The starting design is a 116-residue nanobody modelled against an HTH luxR-type domain-containing protein from Flavobacteriales. Every structure here is computed, and every verdict on binding comes from a prediction rather than a measurement.

The target, possibly one domain of the full protein: MGLIKDKENVIKQKNLERDKLKQKLNVAFDEVISLAKENDASFLIRFQEVYPKVCEKLLEVNPKLVNTELSLCAMIWLNFSSKNIAQYTHVQPKTVQTKKYRLRKKLDLPEGTNLYVWIKNL

The starting nanobody: EVQLVESGGGQVETGGSLRLSCQASGSTSSINFMAWFRQRPGKEREFVATIIIESGITTYGSSVKGRFTISRDNAKSTVYLQMNSLKPEDTAVYYCYALLSDDNSWGQGTQVTVSS

This is the structural model for those sequences.
């Protein structure tokens, strides 16, 4: 009888902890999105805090990636369109398309590889 | 502009320990985070550890978690990598990396060799 109640209490505590973590991730995601939309200088560092594997994997692929290229990858990972990225960063959509083209070359992506899919699966 | 110089590399037996240092100089107040990467012979560069300068938050690569610890000394603009329980697979050139607001920088690397 007591062992069953103890196990049920452990399960309840684990579920509570999982829910709290999920809430923290949702808040952190919203913060990262807001920083991107504001073109805030802290966007890349906050993105790295919340999603550390993305920049780490990118630098493994090409250690010569610079901050603007890492930030572009982060915005692509967040699934922002070229139009959104251009608006947030105050450039023309054509400029974003050129940056994406150069990014594909720096990442040495196979011909026909979808940049958004590739970055999302990092 | 930031320059990074690694030190503390060397040869050590399996199971041993080493402590790497990365000294930053120049516009160090603009550094947002620092990291260690390594490159094994014939392999691509791989992530080892990061530390966010302002918050102190750290992350680790799965192959080193629990064995390596990244830390910093704010007074000296220095980041450390304490490497414990070293294995032959840890043999690599270890590189320090710094991310700044507008730029990033790499050190020239320090060799770590773990002998059987």
């Amino acid at each position: 009888m007591g062992l069953i109640k103890d196990k049920e209490n452990v399960i309840k505590q684990k579920n509570l902890e999982r829910d709290k973590l999920k809430q923290k991730l949702n808040v952190a995601f919203d913060e990262v999105i807001s920083l991107a939309k504001e073109n805030d200088a802290s966007f890349l560092i906050r993105f790295q805090e919340v999603y550390p594997k993305v920049c780490e994997k990118l630098l493994e692929v090409n250690p010569k990636l610079v901050n603007t290229e890492l930030s572009l990858c982060a915005m692509i990972w967040l699934n922002f369109s070229s139009k959104n990225i251009a608006q947030y960063t105050h450039v023309q959509p054509k400029t974003v398309q050129t940056k994406k083209y150069r990014l594909r070359k720096k990442l040495d992506l196979p011909e026909g590889t979808n940049l958004y899919v590739w970055i999302k699966n990092l | 502009e930031v320059q990074l110089v690694e030190s503390g590399g060397g040869q050590v037996e399996t199971g041993g320990s080493l402590r790497l240092s990365c000294q930053a100089s120049g516009s160090t107040s603009s550094i947002n985070f620092m990291a260690w990467f390594r490159q094994r012979p014939g392999k691509e560069r791989e992530f080892v550890a990061t530390i966010i300068i302002e918050s102190g938050i750290t992350t680790y690569g799965s192959s080193v978690k629990g064995r390596f610890t990244i830390s910093r000394d704010n007074a000296k603009s220095t980041v450390y990598l304490q490497m414990n329980s070293l294995k032959p697979e840890d043999t690599a050139v270890y590189y320090c990396y710094a991310l700044l607001s507008d730029d990033n920088s790499w050190g020239q690397g320090t060799q770590v060799t773990v002998s059987s």

Numbering runs sequentially along each chain, not by an antibody scheme. In the binder's CDR1, N32 rests on target I45 and F33 on target Q48. In CDR2, I52 lies against target E49, while T59 touches target P52 and hydrogen-bonds to target E56. The framework takes part too: F37 meets target L59, F47 meets target E56 and E60, and R45 and W106 meet target P63.

In CDR3, Y97 leans on target L59, and L99 on target L44 and I45. Binder L100, S101 and D103 make backbone hydrogen bonds with target N67, and N104 bonds to both N67 and the backbone of target L65. Each round edits the parent, meaning the best binder so far.

Q: What does N32S+F33L do in CDR1?

A: The modelled interface deteriorates sharply. The parent touches target I45 and Q48 through these positions, but the variant cannot be placed reliably. Two smaller side chains may cover too little surface, though their effects cannot be separated. Both edits are dropped.

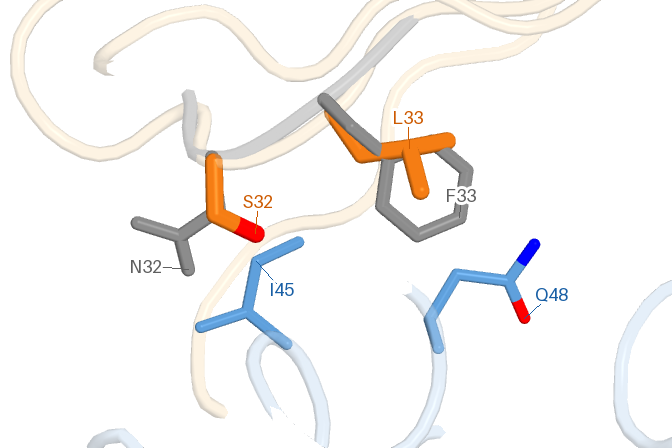
N32S+F33L on the parent's pose near target I45 and Q48, with old side chains gray, new ones orange and target residues blue. Throughout, dashed lines are the polar contacts of just the one model drawn; only those that persist from model to model count as bonds in the text.

Q: What about F33W in the same loop?

A: The modelled interface improves greatly. Tryptophan keeps phenylalanine's contact with target Q48 and also reaches target L59. Its larger ring system probably buries more of a hydrophobic patch that binder F37 and Y97 already touch. This variant becomes the parent.

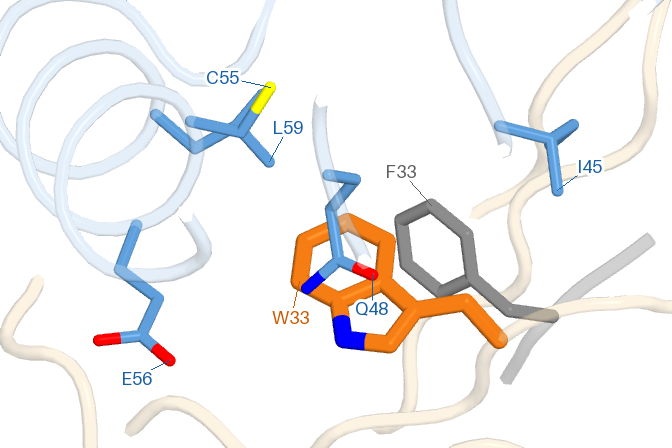
F33W with target I45, Q48, C55, E56 and L59.

Q: How does D103G fare in CDR3?

A: It makes the modelled interface deteriorate badly and is not kept. D103 has a backbone hydrogen bond with target N67, while the variant has no dependable pose. Glycine can still form backbone bonds, so the cause may be added flexibility in this version of the loop.

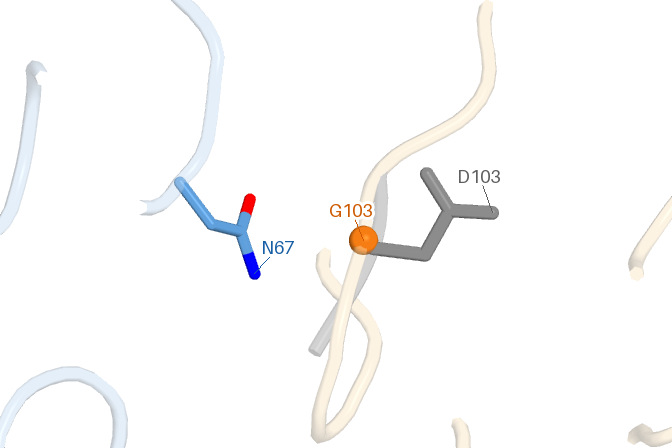
D103G on the parent's pose, beside target N67.

Q: What follows from I57K in CDR2?

A: The modelled interface holds about level. I57 has no lasting contact with the target, whereas lysine hydrogen-bonds to the backbone of target E49. That bond may only repay the cost of restraining a flexible side chain and displacing water. The parent keeps I57.

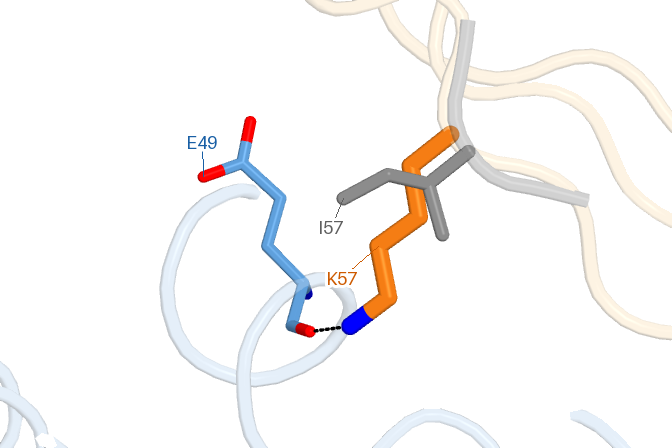
I57K beside target E49.

Q: How does N32E+W33F+S101E play out across CDR1 and CDR3?

A: The modelled interface deteriorates severely. In the parent these positions engage target I45, Q48, L59 and N67, and the variant finds no convincing placement. Undoing the tryptophan gain probably contributes, and two new negative charges may suit this glutamate-bearing face poorly. The parent stands.

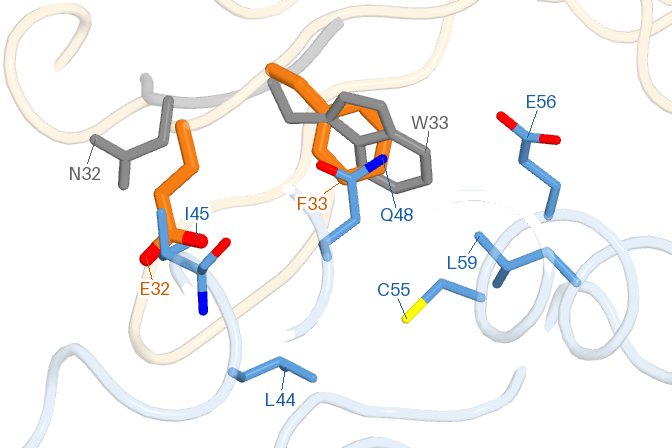
N32E and W33F on the parent's pose, with target residues including I45, Q48 and L59.

Q: And Y97H+S101A+N104L, all in CDR3?

A: A large deterioration of the modelled interface follows, and all three are discarded. Without a trustworthy pose, the old contacts with target L59, L65 and N67 cannot be traced. Leucine lacks asparagine's hydrogen-bonding amide, which makes N104L a suspect, but this round does not isolate it.

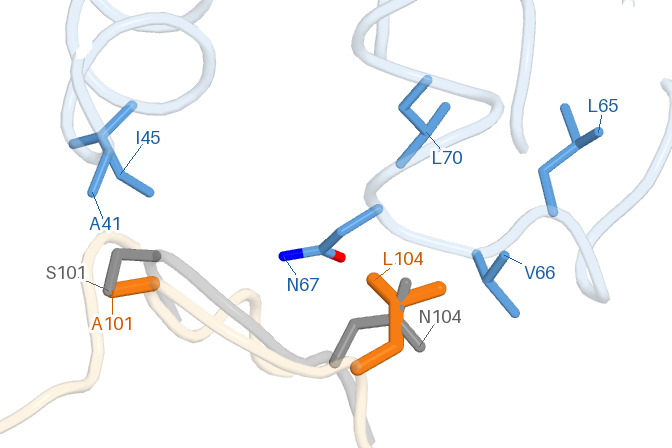
S101A and N104L on the parent's pose, with target residues including A41, L65 and N67.

Q: What happens with L99I, which swaps one isomer for another?

A: The modelled interface deteriorates steeply. Leucine lies against target L44 and I45, but the isoleucine variant has no clear seat. The two are similarly hydrophobic, so shape is the likelier cause: isoleucine branches right beside the backbone and may fit poorly here. L99 stays.

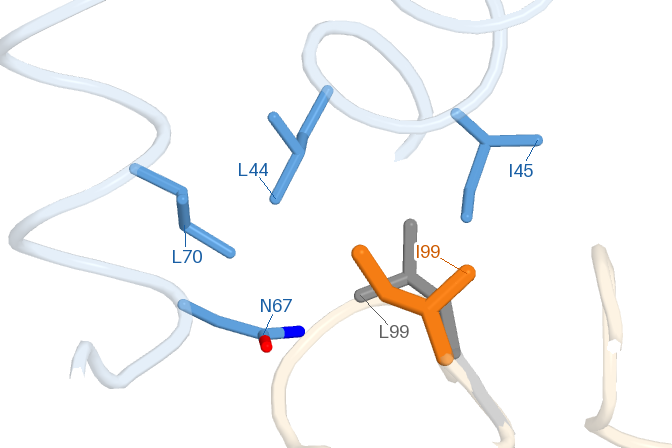
L99I on the parent's pose, with target L44, I45, N67 and L70.

Q: What is the effect of N104E in CDR3?

A: The modelled interface deteriorates heavily, so the edit is dropped. Asparagine bridges target N67 and the backbone of target L65, while the variant's position is uncertain. An amide both donates and accepts hydrogen bonds, whereas a carboxylate only accepts, so glutamate probably cannot maintain that bridge.

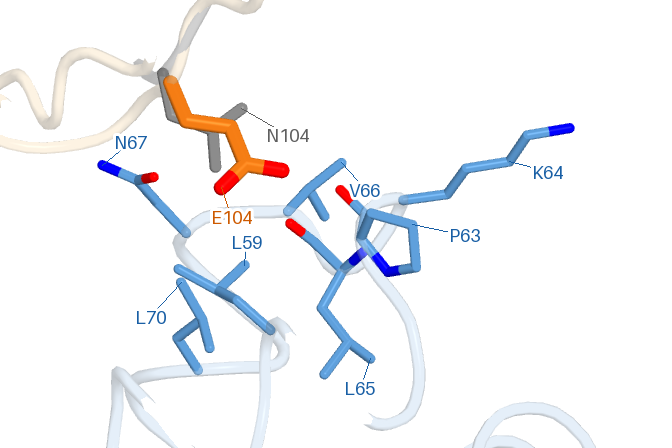
N104E on the parent's pose, with target residues including P63, L65 and N67.

Q: Where does S101T+N104Y lead?

A: To a large deterioration of the modelled interface, leaving the parent in place. Both original residues bond with target N67, and no reliable arrangement emerges for their replacements. Tyrosine can hydrogen-bond, but its hydroxyl may sit too far out to replace asparagine's amide. Threonine could also contribute.

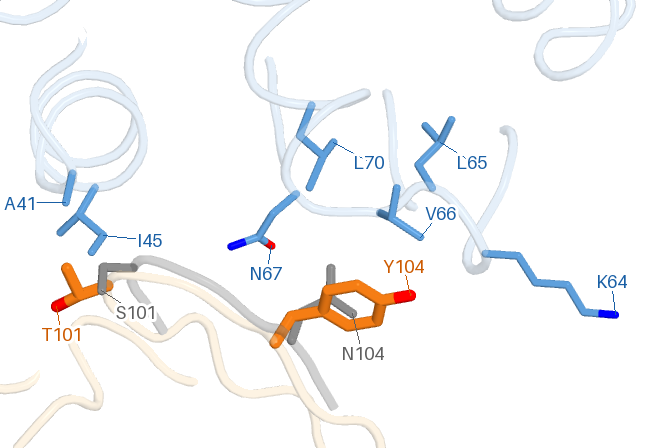
S101T+N104Y with target residues including A41, I45, L65 and N67.

Q: What comes of I52K+L100F, in CDR2 and CDR3?

A: The modelled interface deteriorates drastically. The parent's I52 touches target E49 and its L100 bonds to target N67 through the backbone. Lysine might seem a natural partner for glutamate, but no credible pose supports that pairing, and the contacts do not explain the loss. Neither edit is kept.

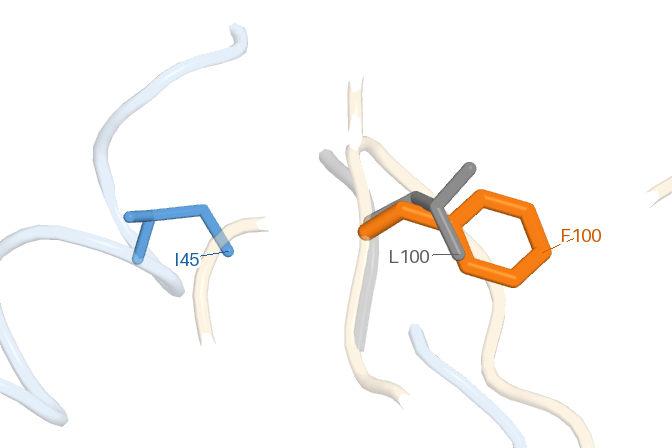
L100F on the parent's pose, near target I45.

Q: How about I52V+L100I at the same positions?

A: Again the modelled interface deteriorates sharply, and the parent is retained. The variant is too uncertainly placed to confirm contact with target E49 or N67. Valine shortens one side chain and isoleucine moves the branch of the other, so either could disturb a close fit.

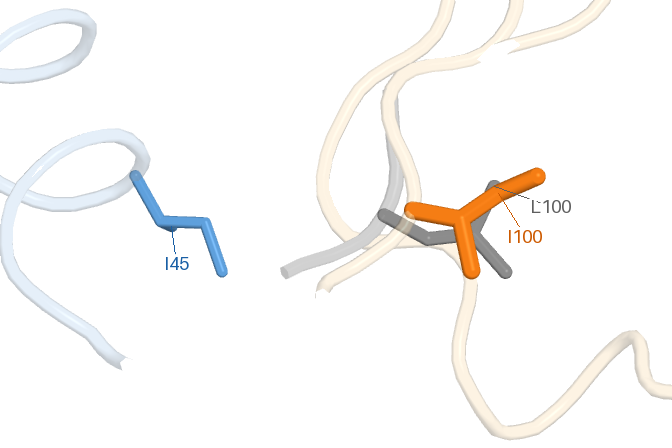
L100I near target I45.

Q: What does W33Y do in CDR1?

A: The modelled interface deteriorates greatly, and W33 stays. Tryptophan spans target Q48 and L59, while tyrosine yields no settled pose. Size alone is an incomplete explanation, since phenylalanine sits here in the starting design. Tyrosine's hydroxyl may be costly to bury near target L59.

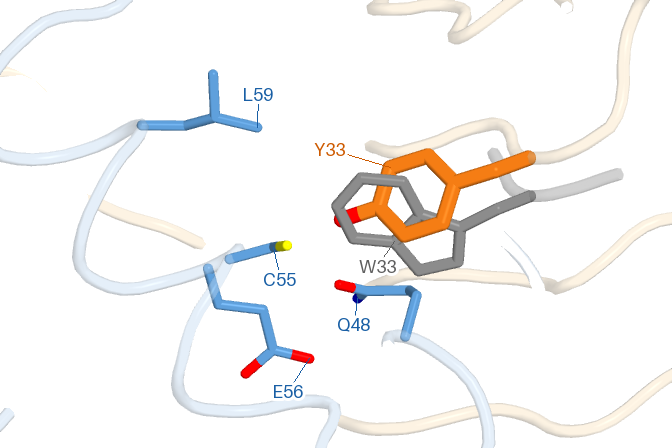
W33Y with target Q48, C55, E56 and L59.

Q: How does the design respond to N104I?

A: Its modelled interface deteriorates severely. The binder adopts a different pose, with I104 against target N79, F80, S81 and Y116 instead of bonding to target L65 and N67. This suggests that asparagine's hydrogen bonds help locate the whole nanobody. N104 is retained.

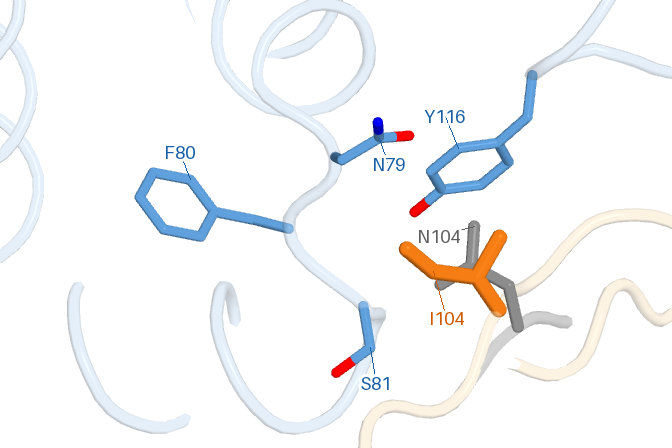
N104I with the parent laid onto the variant's pose, beside target N79, F80, S81 and Y116.

Q: What results from Y97F+L99M in CDR3?

A: The modelled interface improves, and both edits pass into the parent. F97 still meets target L59, while M99 keeps target L44 but not I45. Elsewhere, binder F37 gains target E60, T59 recovers its starting contact with target P52, and W106 gains target L59 as W33 loses it. Shedding a hydroxyl and adding a flexible hydrophobic chain may let the framework settle closer, but neither edit can claim the gain alone.

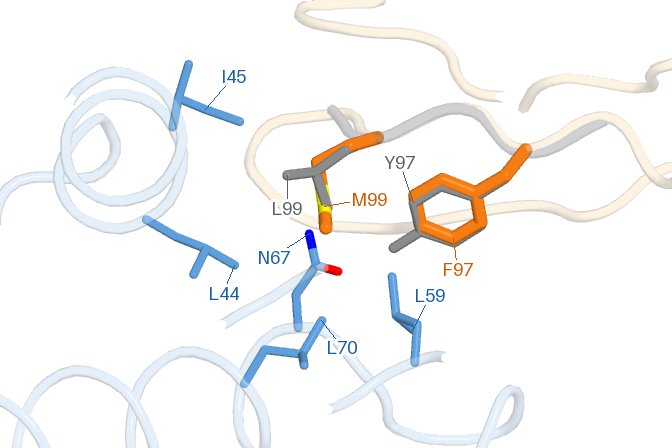
Y97F+L99M with target L44, I45, L59, N67 and L70.

Q: What happens with T50S+S101M+D103G, across CDR2 and CDR3?

A: The modelled interface improves, and this variant becomes the parent. M101 trades a backbone bond with target N67 for packing against target A41 and S42, while G103 keeps its backbone bond with N67. T50 grazes target Q48 and E56, and S50 grazes only E56. Binder W33 adds target E56 and L59, and M99 adds target I45.

D103G alone is very harmful in an earlier parent, so its effect depends on its surroundings. Methionine's packing may steady a more flexible loop, although no single edit is isolated here.

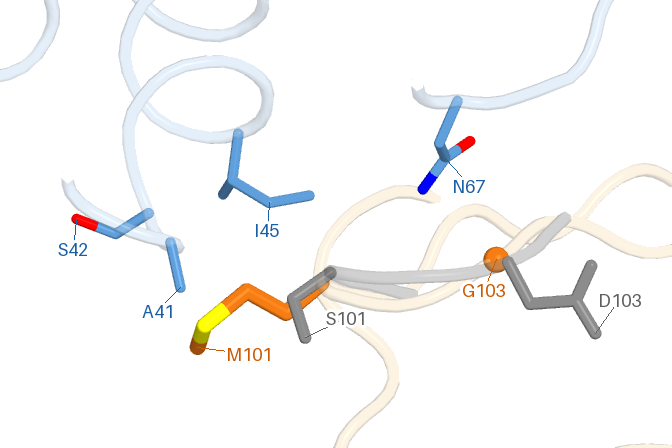
S101M and D103G with target A41, S42, I45 and N67.

Q: What does G103P do to this parent?

A: The modelled interface deteriorates badly, so glycine stays. Position 103 loses its bond with target N67, binder M99 loses target I45, and M101 leaves target A41 and S42. Proline has no backbone NH and restricts backbone angles, so it probably both breaks the bond and reshapes the loop.

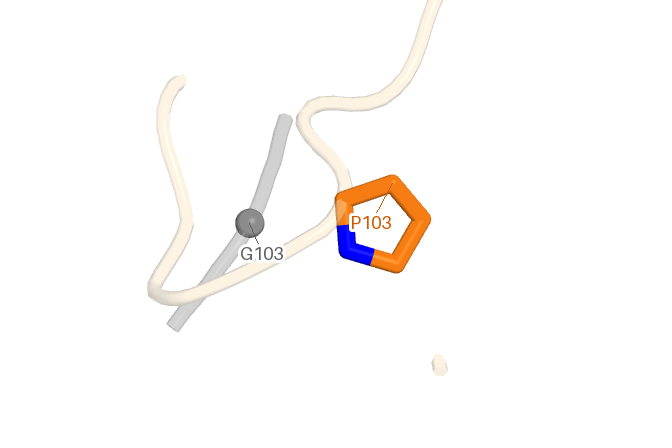
G103P with the parent laid onto the variant's pose and no target residue drawn.

Q: How does L100K fare in CDR3?

A: The modelled interface is about as good as before, and the parent keeps L100. Lysine preserves the backbone bond with target N67, plausibly because that bond needs no particular side chain. Binder W33 gains target C55 and M99 gains target Q48 and N67, but G103 loses its bond with N67. These shifts may cancel out.

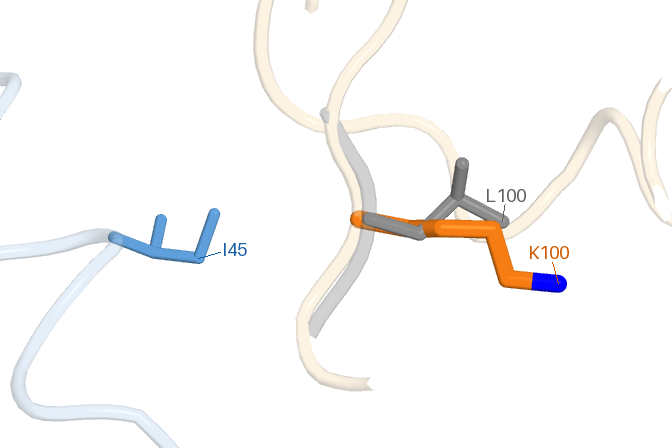
L100K near target I45.

Q: What comes of M99I+G103H in the same loop?

A: The modelled interface deteriorates steeply, and neither edit is kept. I99 holds target L44 but loses I45, while H103 retains the backbone bond with target N67. Binder N32 exchanges target I45 for a hydrogen bond to target E49, and M101 picks up I45. Meanwhile W33 loses target L59 and F37 loses target E60. The earlier L99I result points toward isoleucine, though histidine may share the blame.

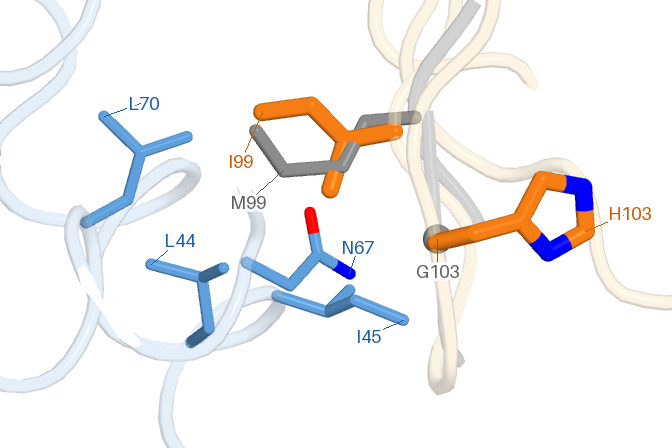
M99I+G103H with target L44, I45, N67 and L70.

The best design overall carries F33W+T50S+Y97F+L99M+S101M+D103G. Its modelled interface is confidently predicted and greatly improved over the start.

Its sequence: EVQLVESGGGQVETGGSLRLSCQASGSTSSINWMAWFRQRPGKEREFVASIIIESGITTYGSSVKGRFTISRDNAKSTVYLQMNSLKPEDTAVYYCFAMLMDGNSWGQGTQVTVSS

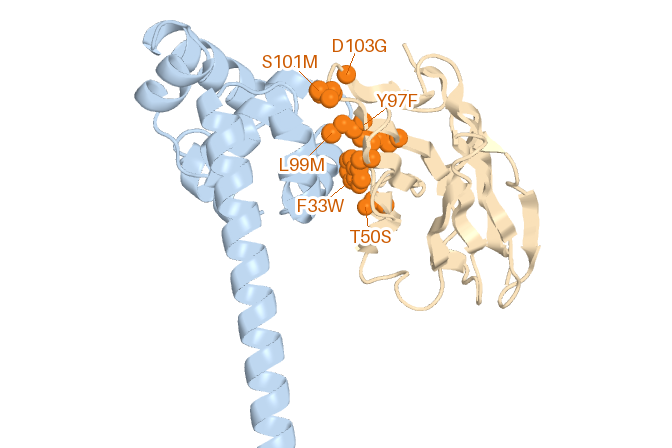
The whole final complex, with the target pale blue, the binder pale orange and side chains that differ from the start as orange spheres.

The predictions favor a binder that covers the target's helical surface with aromatic and flexible hydrophobic side chains while hydrogen-bonding around target N67. The clearest preferences are tryptophan at binder position 33, spanning target Q48, E56 and L59, and asparagine at 104, bridging target L65 and N67. Binder F97 against target L59, M99 against target L44 and I45, and M101 against target A41 and S42 are favored as parts of combined edits. Binder positions 100 and 103 supply backbone bonds, with glycine at 103 favored only alongside other changes. Framework F37, R45, F47 and W106, with N32, I52 and T59 in the binder's loops, complete the interface, though none is edited alone.

The predictions argue against tyrosine at binder position 33, isoleucine at 99, proline at 103 and every tested replacement of N104. They also give little reason to add an isolated hydrogen bond at 57, or to assume that a chemically similar side chain will fit this target equally well.